Mutating a nanobody against a Flavobacteriaceae HPt domain-containing protein

The target, an HPt domain-containing protein from Flavobacteriaceae, or possibly one domain of it: MKEQAKLDYIDTIAGDDEVFRKKFIGILQSELPLEKAQYENNIVTGAYRAASENVHKIRHKINALGLDQSYEMAVQHESALRENDPSGHIPFMEVLDYMEYYLKTIRV

The starting binder, a nanobody: QLQLVESGGGLVQAGGSLRLSCTASGSTFVMGWFRQGPGKEREFVAYIFVSTGDTYYADSVKGRFTISRDNAKNTLYLQMNSLKSEDTAVYYCAAVSLENLRPRVWGKGTRVTVSS

A model of the two together, with the target as the first chain:
């Protein structure tokens, strides 16, 4: 069964504070596309140390959406990139594309 | 592990001012202040989103309290003006870090006593 993104963590932190919840989600929506683009550029140019820093920041958003398996994969990919090994790139991009799709379905 | 250390509490006369500080040991997504008065439940005071600087306040403190953050020092502030006896409480710094999916991290608190 494919892993599904969820808002359980965000809802738990926000409680009844809808303004907080909308702002939290909105930050994910606005920042992820920019971080994805930065990551892709660093992969294309072979800047794997910088790409690992992009993955480090992006994994926080993976965490916030409750994607536990994808989070563990991102940790492994980050470590591999620090050793100049981009082998995790394709599956990582699949996670980013899914996250971007999921976030676009949420109206804030 | 994210750690939060508050300071700046003390005794102050009603109408006075006090500034609280909270230094975080790691990255944060959102930081805030809560307080717990004698015999009361902990209540929300203010929060600030780190990346955008957006702030939000409890109605009871609007216009009197200002939350702010120094990004370079990773330090959160609460400027408390026009203090009332009802503001007497232990003030707790709180933060959410997305590095771990844990509940809000809390400081140990700093005591504020407002005398009439």
């Amino acid at each position: 069964m494919k892993e599904q993104a969820k808002l359980d963590y965000i809802d738990t932190i926000a409680g009844d504070d809808e303004v907080f919840r909308k702002k939290f989600i909105g930050i994910l929506q606005s920042e992820l596309p920019l971080e994805k683009a930065q990551y892709e550029n660093n992969i294309v140019t072979g800047a794997y140390r910088a790409a690992s820093e992009n993955v480090h920041k992006i994994r926080h958003k993976i965490n916030a959406l409750g994607l536990d398996q994808s989070y563990e994969m991102a940790v492994q990919h980050e470590s591999a990139l620090r050793e100049n090994d981009p082998s995790g790139h394709i599956p990582f991009m699949e996670v980013l594309d899914y996250m971007e799709y999921y976030l676009k379905t949420i109206r804030v | 592990q994210l750690q939060l250390v508050e300071s700046g509490g003390g005794l102050v006369q009603a109408g006075g001012s006090l500034r609280l500080s909270c230094t975080a040991s790691g990255s944060t997504f959102v930081m805030g202040w809560f307080r717990q008065g004698p015999g009361k439940e902990r209540e929300f005071v203010a929060y600030i989103f780190v990346s955008t600087g957006d702030t939000y306040y409890a109605d009871s403190v609007k216009g009197r309290f200002t939350i702010s953050r120094d990004n370079a020092k990773n330090t959160l502030y609460l400027q408390m003006n026009s203090l009332k006896s009802e503001d007497t409480a232990v003030y707790y710094c709180a933060a959410v870090s997305l590095e771990n999916l844990r509940p809000r991290v809390w400081g140990k608190g700093t005591r504020v006593t407002v005398s009439s």

The site is mostly helical. Binder F29, V30, Y47 and F49 cover a hydrophobic patch formed by target F20, F24 and I27, with the charged target residues K23 and E31 nearby. The binder loop from V96 to R104 reaches target Y9, I13, F24, H60, N63 and A64. Numbering runs sequentially along each chain and follows no antibody scheme, and residues belong to the binder unless marked as the target's.

Nothing here is measured: every structure and outcome is a prediction. Each round is compared with the reference, the best design so far.

Round 1. With N100→Y in place, the nanobody is predicted to bind more tightly, and this variant becomes the reference. N100 has no stable partner, and the tyrosine only grazes target Y9. So slight a contact does not really explain the gain.

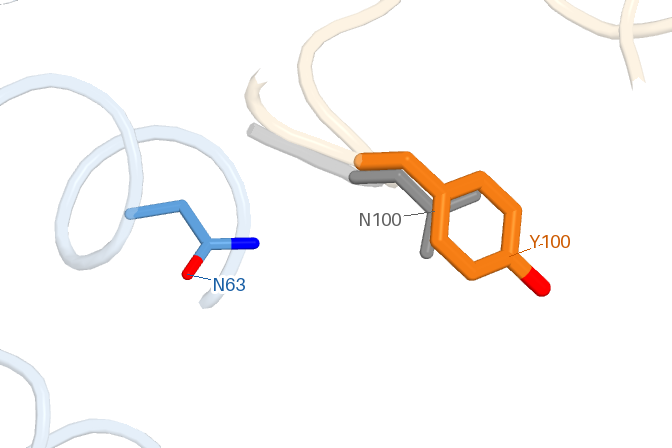
N100→Y near target N63, with the old side chain in gray, the new one in orange and the target in blue. The close-ups each come from a single predicted structure, whose polar contacts are dashed; a bond that most other predictions lack is treated as absent in the text.

Round 2. When Y56→V/L101→F is introduced, the modelled complex is about as tight as before, so the reference stays. Valine keeps the contact with target V19 and adds target K23. L101 rests against target Y9 and N63, whereas phenylalanine merely brushes them and target D68. The mutations could each be neutral, or could offset one another.

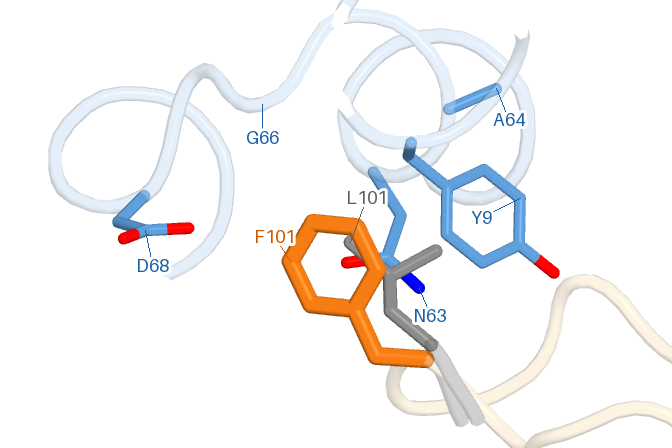
L101→F with target Y9, N63, A64, G66 and D68.

Round 3. Y47→F is a large predicted loss for binding. Y47 lies against target F20 and hydrogen-bonds to its backbone, while the variant cannot be placed reliably on the target. Phenylalanine lacks only the hydroxyl, which suggests that a polar group matters here and the ring alone is insufficient.

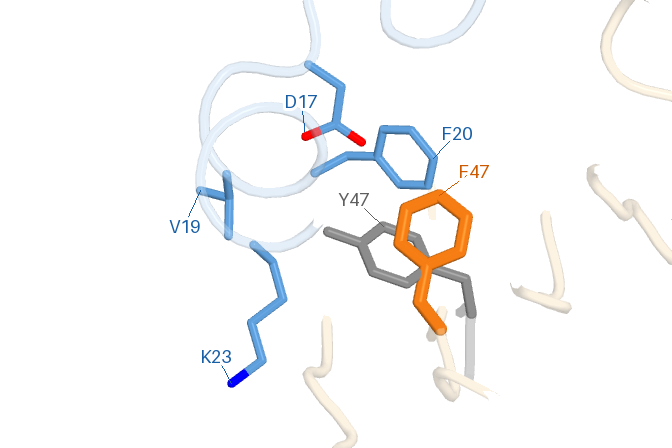
Y47→F with target D17, V19, F20 and K23.

Round 4. F49→I/T55→E is expected to make the nanobody a far weaker binder than the reference. F49 sits among target F20, K23, F24 and I27, while T55 hardly reaches target K23. No dependable bound structure emerges. The well-embedded ring is the likelier loss, but this pair cannot establish that.

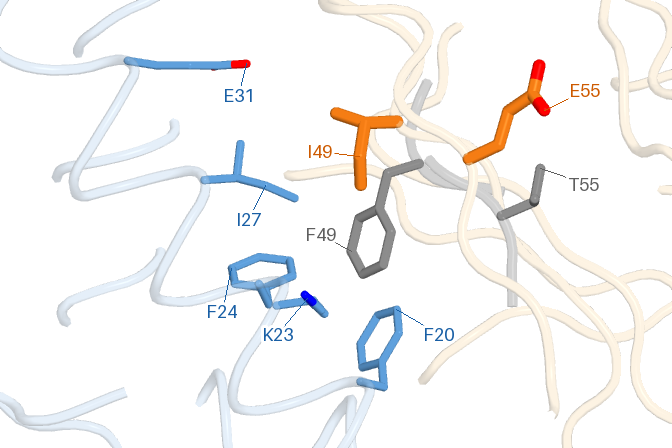
F49→I/T55→E with target F20, K23, F24, I27 and E31.

Round 5. With L98→I/L101→H, predicted binding goes down sharply. L98 contacts target Y9, F24, H60 and A64, and its backbone hydrogen-bonds to target N63; L101 leans on target Y9 and N63. Isoleucine branches closer to the backbone and histidine is more polar, so either could unsettle the loop, but the variant's placement is too uncertain to tell.

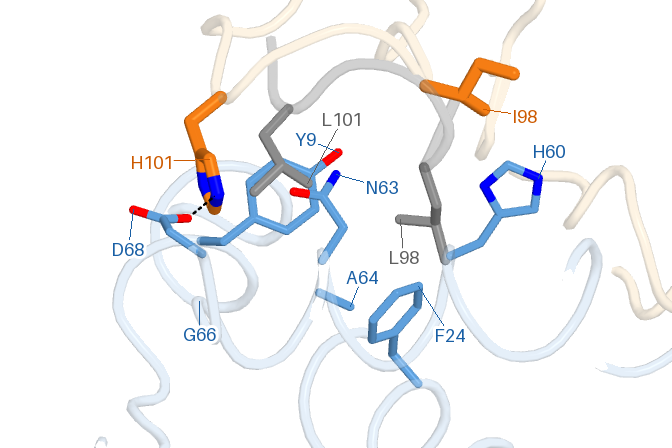
L98→I/L101→H with target Y9, F24, H60, N63 and A64.

Round 6. The short version for F29→T/F49→P: much worse predicted binding. Both original rings press on target F24 and I27, and without them no convincing complex forms in the model. Threonine offers less hydrophobic surface, and proline also constrains the backbone, though their effects cannot be separated here.

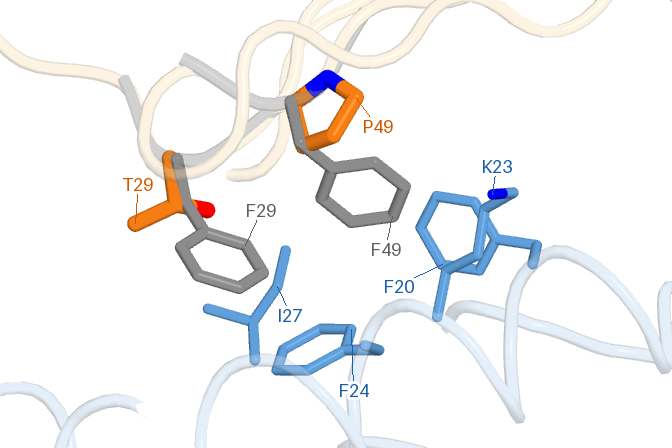
F29→T/F49→P laid onto the earlier design's pose, with target F20, K23, F24 and I27.

Round 7. Once F49→I is made alone, the nanobody is predicted to bind far more loosely, with no well-defined position on the target. This mutation is therefore enough to produce a loss like that of round 4. Isoleucine is hydrophobic too, so the surface around target F20, F24 and I27 probably needs the reach and flat shape of a ring.

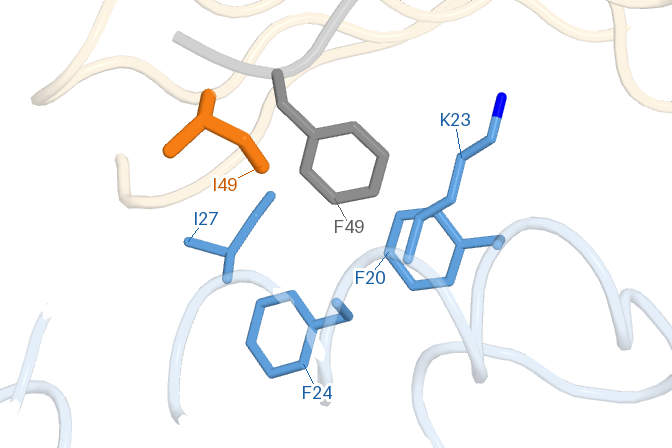
F49→I with target F20, K23, F24 and I27.

Round 8. When F29→M/Y47→F is introduced, the computed complex is much weaker and its geometry is unresolved. A flexible chain replaces the ring beside target F24 and I27, and the hydroxyl that bonds to target F20 is gone. Because Y47→F is so damaging alone, we learn little about methionine at 29.

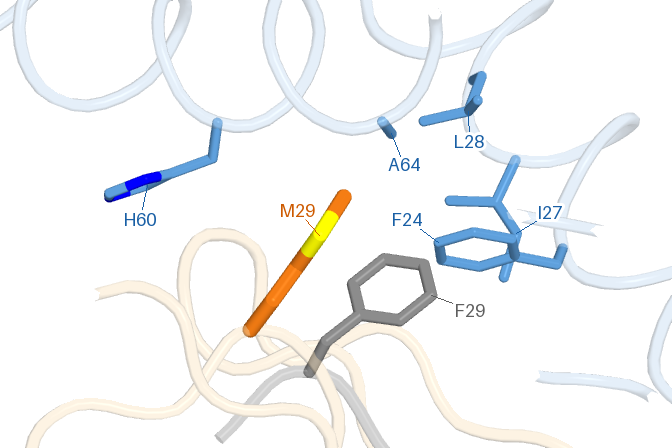
F29→M with target F24, I27, L28, H60 and A64.

Round 9. F49→E/L101→V is a heavy loss for predicted binding, leaving no trustworthy structure to inspect. Glutamate would bring a charge into the hydrophobic patch, where shedding its water is costly, and valine shortens the side chain facing target Y9 and N63. The result fits a need for F49, although valine may contribute.

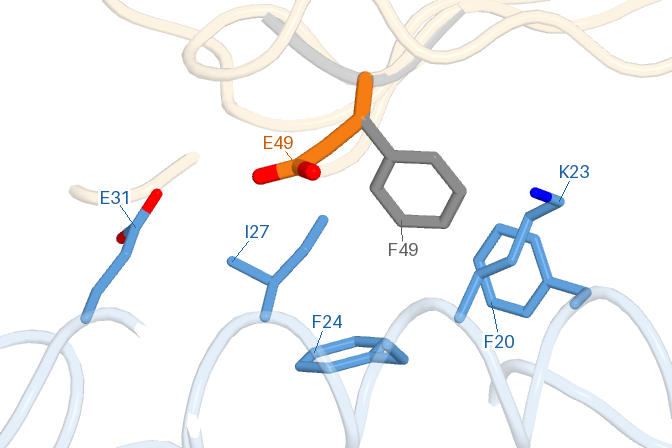
F49→E laid onto the earlier design's pose, with target F20, K23, F24, I27 and E31.

Round 10. L98→E/P103→E is predicted to make the nanobody a stronger binder, and both mutations join Y100 in the reference. E98 gives up leucine's packing and only skims target H60, while E103, like the proline, scarcely meets target I13.

The informative changes are in their neighbours. L101 leaves target Y9 and N63 for target F24 and H60, a surface that L98 previously covered. E99 gains a hydrogen bond to target H60, and R102 loses its backbone hydrogen bond to target Y9. The gain plausibly comes from this rearrangement of the loop, and neither glutamate can be credited alone.

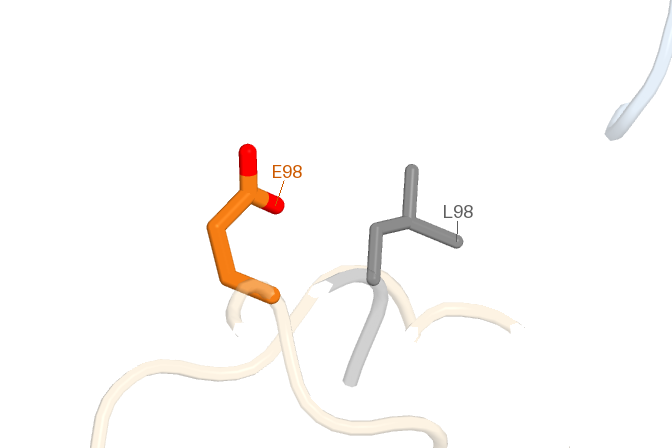
L98→E with the old binder laid onto the new pose and no target residue close enough to draw.

Round 11. With Y47→F/R102→M, computed binding drops steeply, and no reliable bound arrangement remains. In the new reference, R102 packs against and hydrogen-bonds to target Y9 and N63, and forms a salt bridge with target D68. Methionine cannot reproduce that polar network, but the presence of Y47→F prevents us from judging the cost.

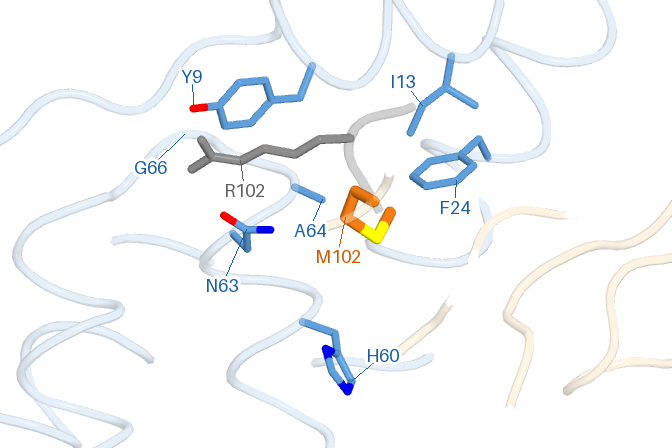
R102→M with target Y9, I13, H60, N63 and their neighbours.

Round 12. The short version for D54→E: likely no change in predicted binding, so D54 stays. Aspartate is only in marginal contact with target K23 in this reference, and the longer glutamate makes a salt bridge to it. Competition from water and the cost of ordering flexible side chains may cancel the benefit.

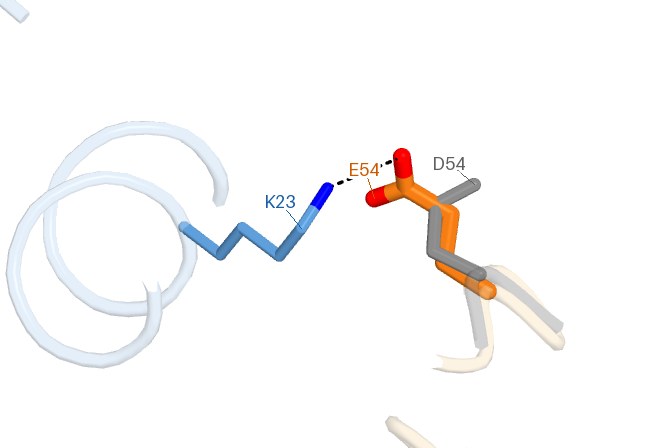
D54→E with target K23.

Round 13. Once V96→G/E103→Y is made, the nanobody is expected to bind much more loosely, and its placement becomes uncertain. V96 packs against target I13, which E103 only just reaches. Glycine removes that packing and makes the backbone more flexible, a plausible cause, though the tyrosine is not tested separately.

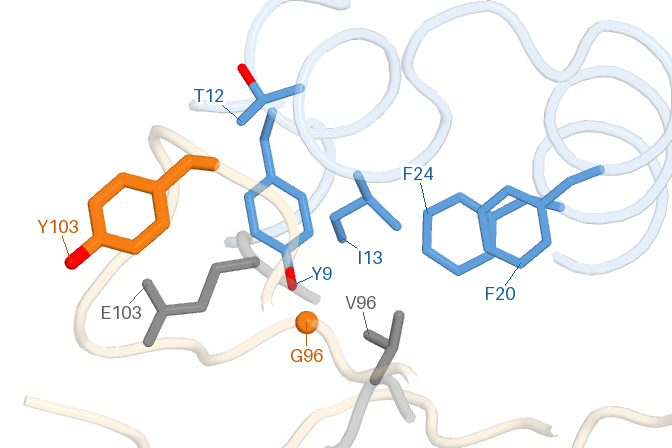
V96→G/E103→Y with target Y9, T12, I13, F20 and F24.

Round 14. When F29→Y/L101→W is introduced, the modelled complex is far weaker. Y29 keeps target F24 but loses target I27. W101 retains leucine's contacts with target F24, H60 and A64 and adds target L28, while E99 loses its hydrogen bond to target H60. Two enlarged side chains may crowd the same surface: reaching an extra residue need not mean a better fit.

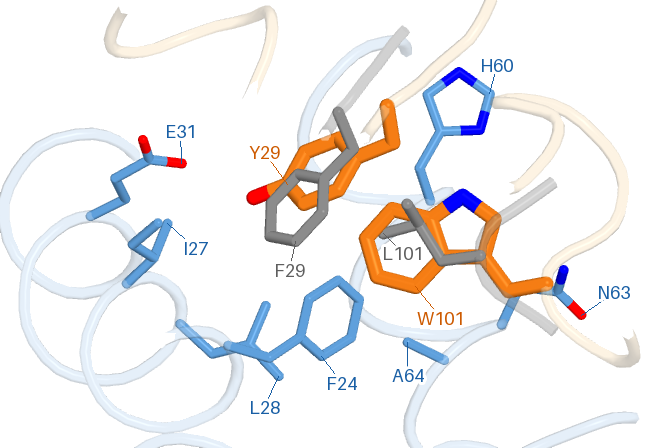
F29→Y/L101→W with target F24, I27, L28, H60 and A64.

Round 15. Y47→R is roughly binding-neutral in the prediction and is not carried forward. Arginine still lies along target F20, and trades the backbone hydrogen bond for a salt bridge with target D17. Elsewhere, F49 loses contact with target F24 and E99 loses its bond to target H60. Read beside round 3, this suggests that position 47 needs a body that packs and a polar tip, which tyrosine and arginine both supply.

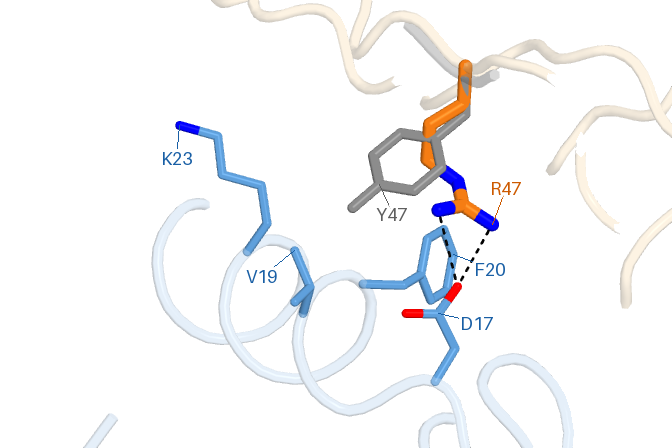
Y47→R with target D17, V19, F20 and K23.

Round 16. V30→Y/R102→V is predicted to leave the nanobody much less able to bind than the reference. Position 30 contacts target F20 either way. V102 still touches target Y9 and N63, but arginine's hydrogen bonds and its salt bridge to target D68 disappear, as does the bond from E99 to target H60. Losing this network is a reasonable explanation, although the bulk of Y30 could also hurt.

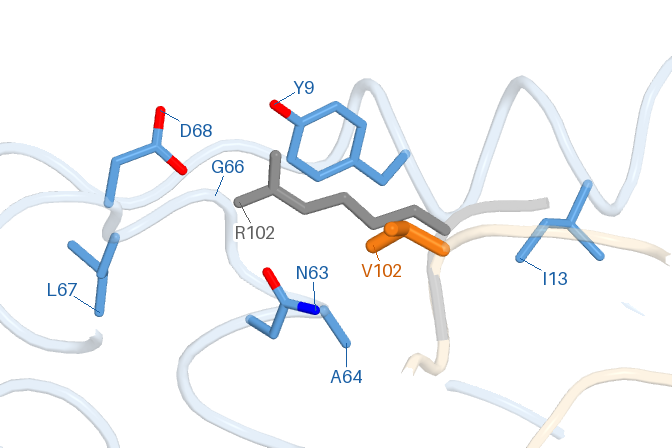
R102→V with target Y9, I13, N63, D68 and their neighbours.

Round 17. With Y100→N/E103→Y, predicted binding goes up, and this variant becomes the reference. Y100 only grazes target N63, whereas the restored asparagine hydrogen-bonds to it. Position 103 remains at the fringe of target I13, and T52 gains contact with target K23.

The new hydrogen bond may help, but neither mutation is isolated. Asparagine had no steady partner before round 1, so the loop's rearrangement may have changed what suits position 100. The presence of Y103 in an improved design also points suspicion toward V96→G in round 13.

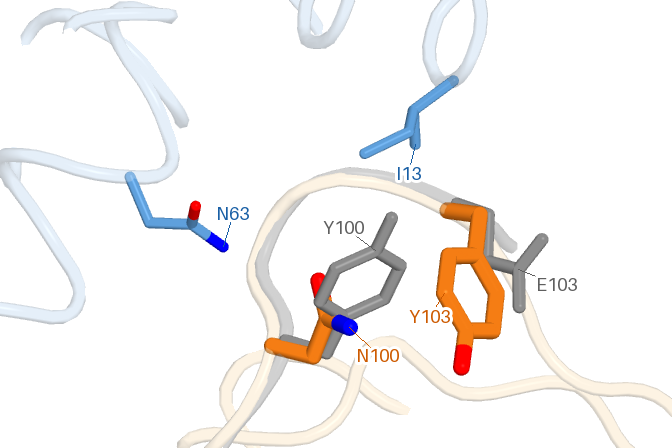
Y100→N/E103→Y with target I13 and N63.

Round 18. The short version for T52→L: worse predicted binding, so T52 stays. Threonine fits against target K23 and I27, while leucine makes no lasting contact. A compact side chain seems to suit this spot better than a larger, more hydrophobic one.

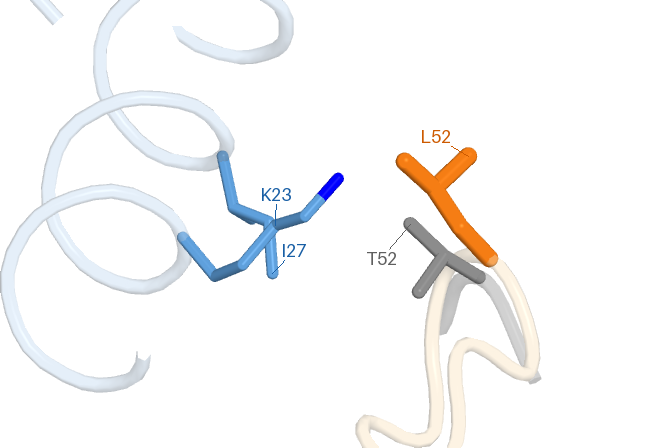
T52→L with target K23 and I27.

Round 19. With S97→A in place, the nanobody is predicted to bind about as before, and the reference is unchanged. Neither residue holds a contact with the target, consistent with the serine hydroxyl contributing little.

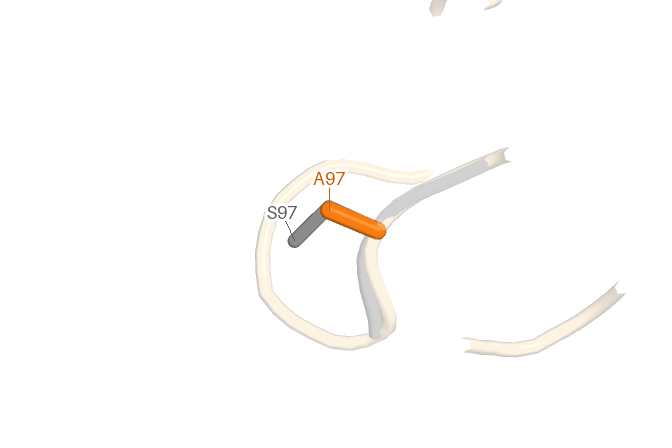
S97→A, with no target residue close enough to draw.

The best design overall comes from round 17. It has a confidently modelled interface and is predicted to bind far better than the starting nanobody. Since position 100 has returned to asparagine, its net mutations are L98→E/P103→Y.

Its sequence is: QLQLVESGGGLVQAGGSLRLSCTASGSTFVMGWFRQGPGKEREFVAYIFVSTGDTYYADSVKGRFTISRDNAKNTLYLQMNSLKSEDTAVYYCAAVSEENLRYRVWGKGTRVTVSS

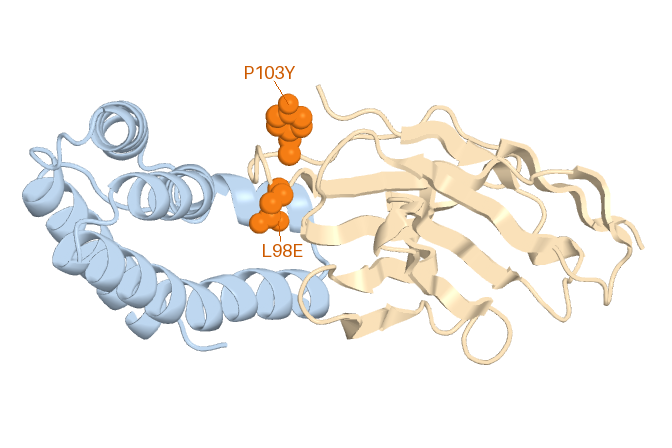
The whole final complex, with the target in pale blue, the binder in pale orange and the side chains that differ from the start as orange spheres.

For this target, the predictions favor aromatic cover over the hydrophobic patch of target F20, F24 and I27. The evidence is clearest for F49, where even isoleucine fares badly; F29 shares that surface but is changed only in pairs. Position 47 appears to need both packing and a polar tip, from tyrosine or arginine, and position 52 prefers threonine to leucine. Around these, V30 meets target F20, S51 hydrogen-bonds to target E31, and either acidic residue at 54 can pair with target K23.

In the binder loop, the favored arrangement puts V96 against target I13 and L101 against target F24, H60 and A64. Polar side chains surround them: E99 bonds to target H60, N100 to target N63, and R102 to target Y9, N63 and D68. E98 and Y103 make little direct contact, so their value may lie in shaping the loop.

The predictions argue against removing the ring at 49 or leaving position 47 without a polar group. With less certainty, because the evidence comes from paired mutations, they also disfavor glycine at 96, an uncharged replacement for R102, and enlarging positions 29 and 101 together.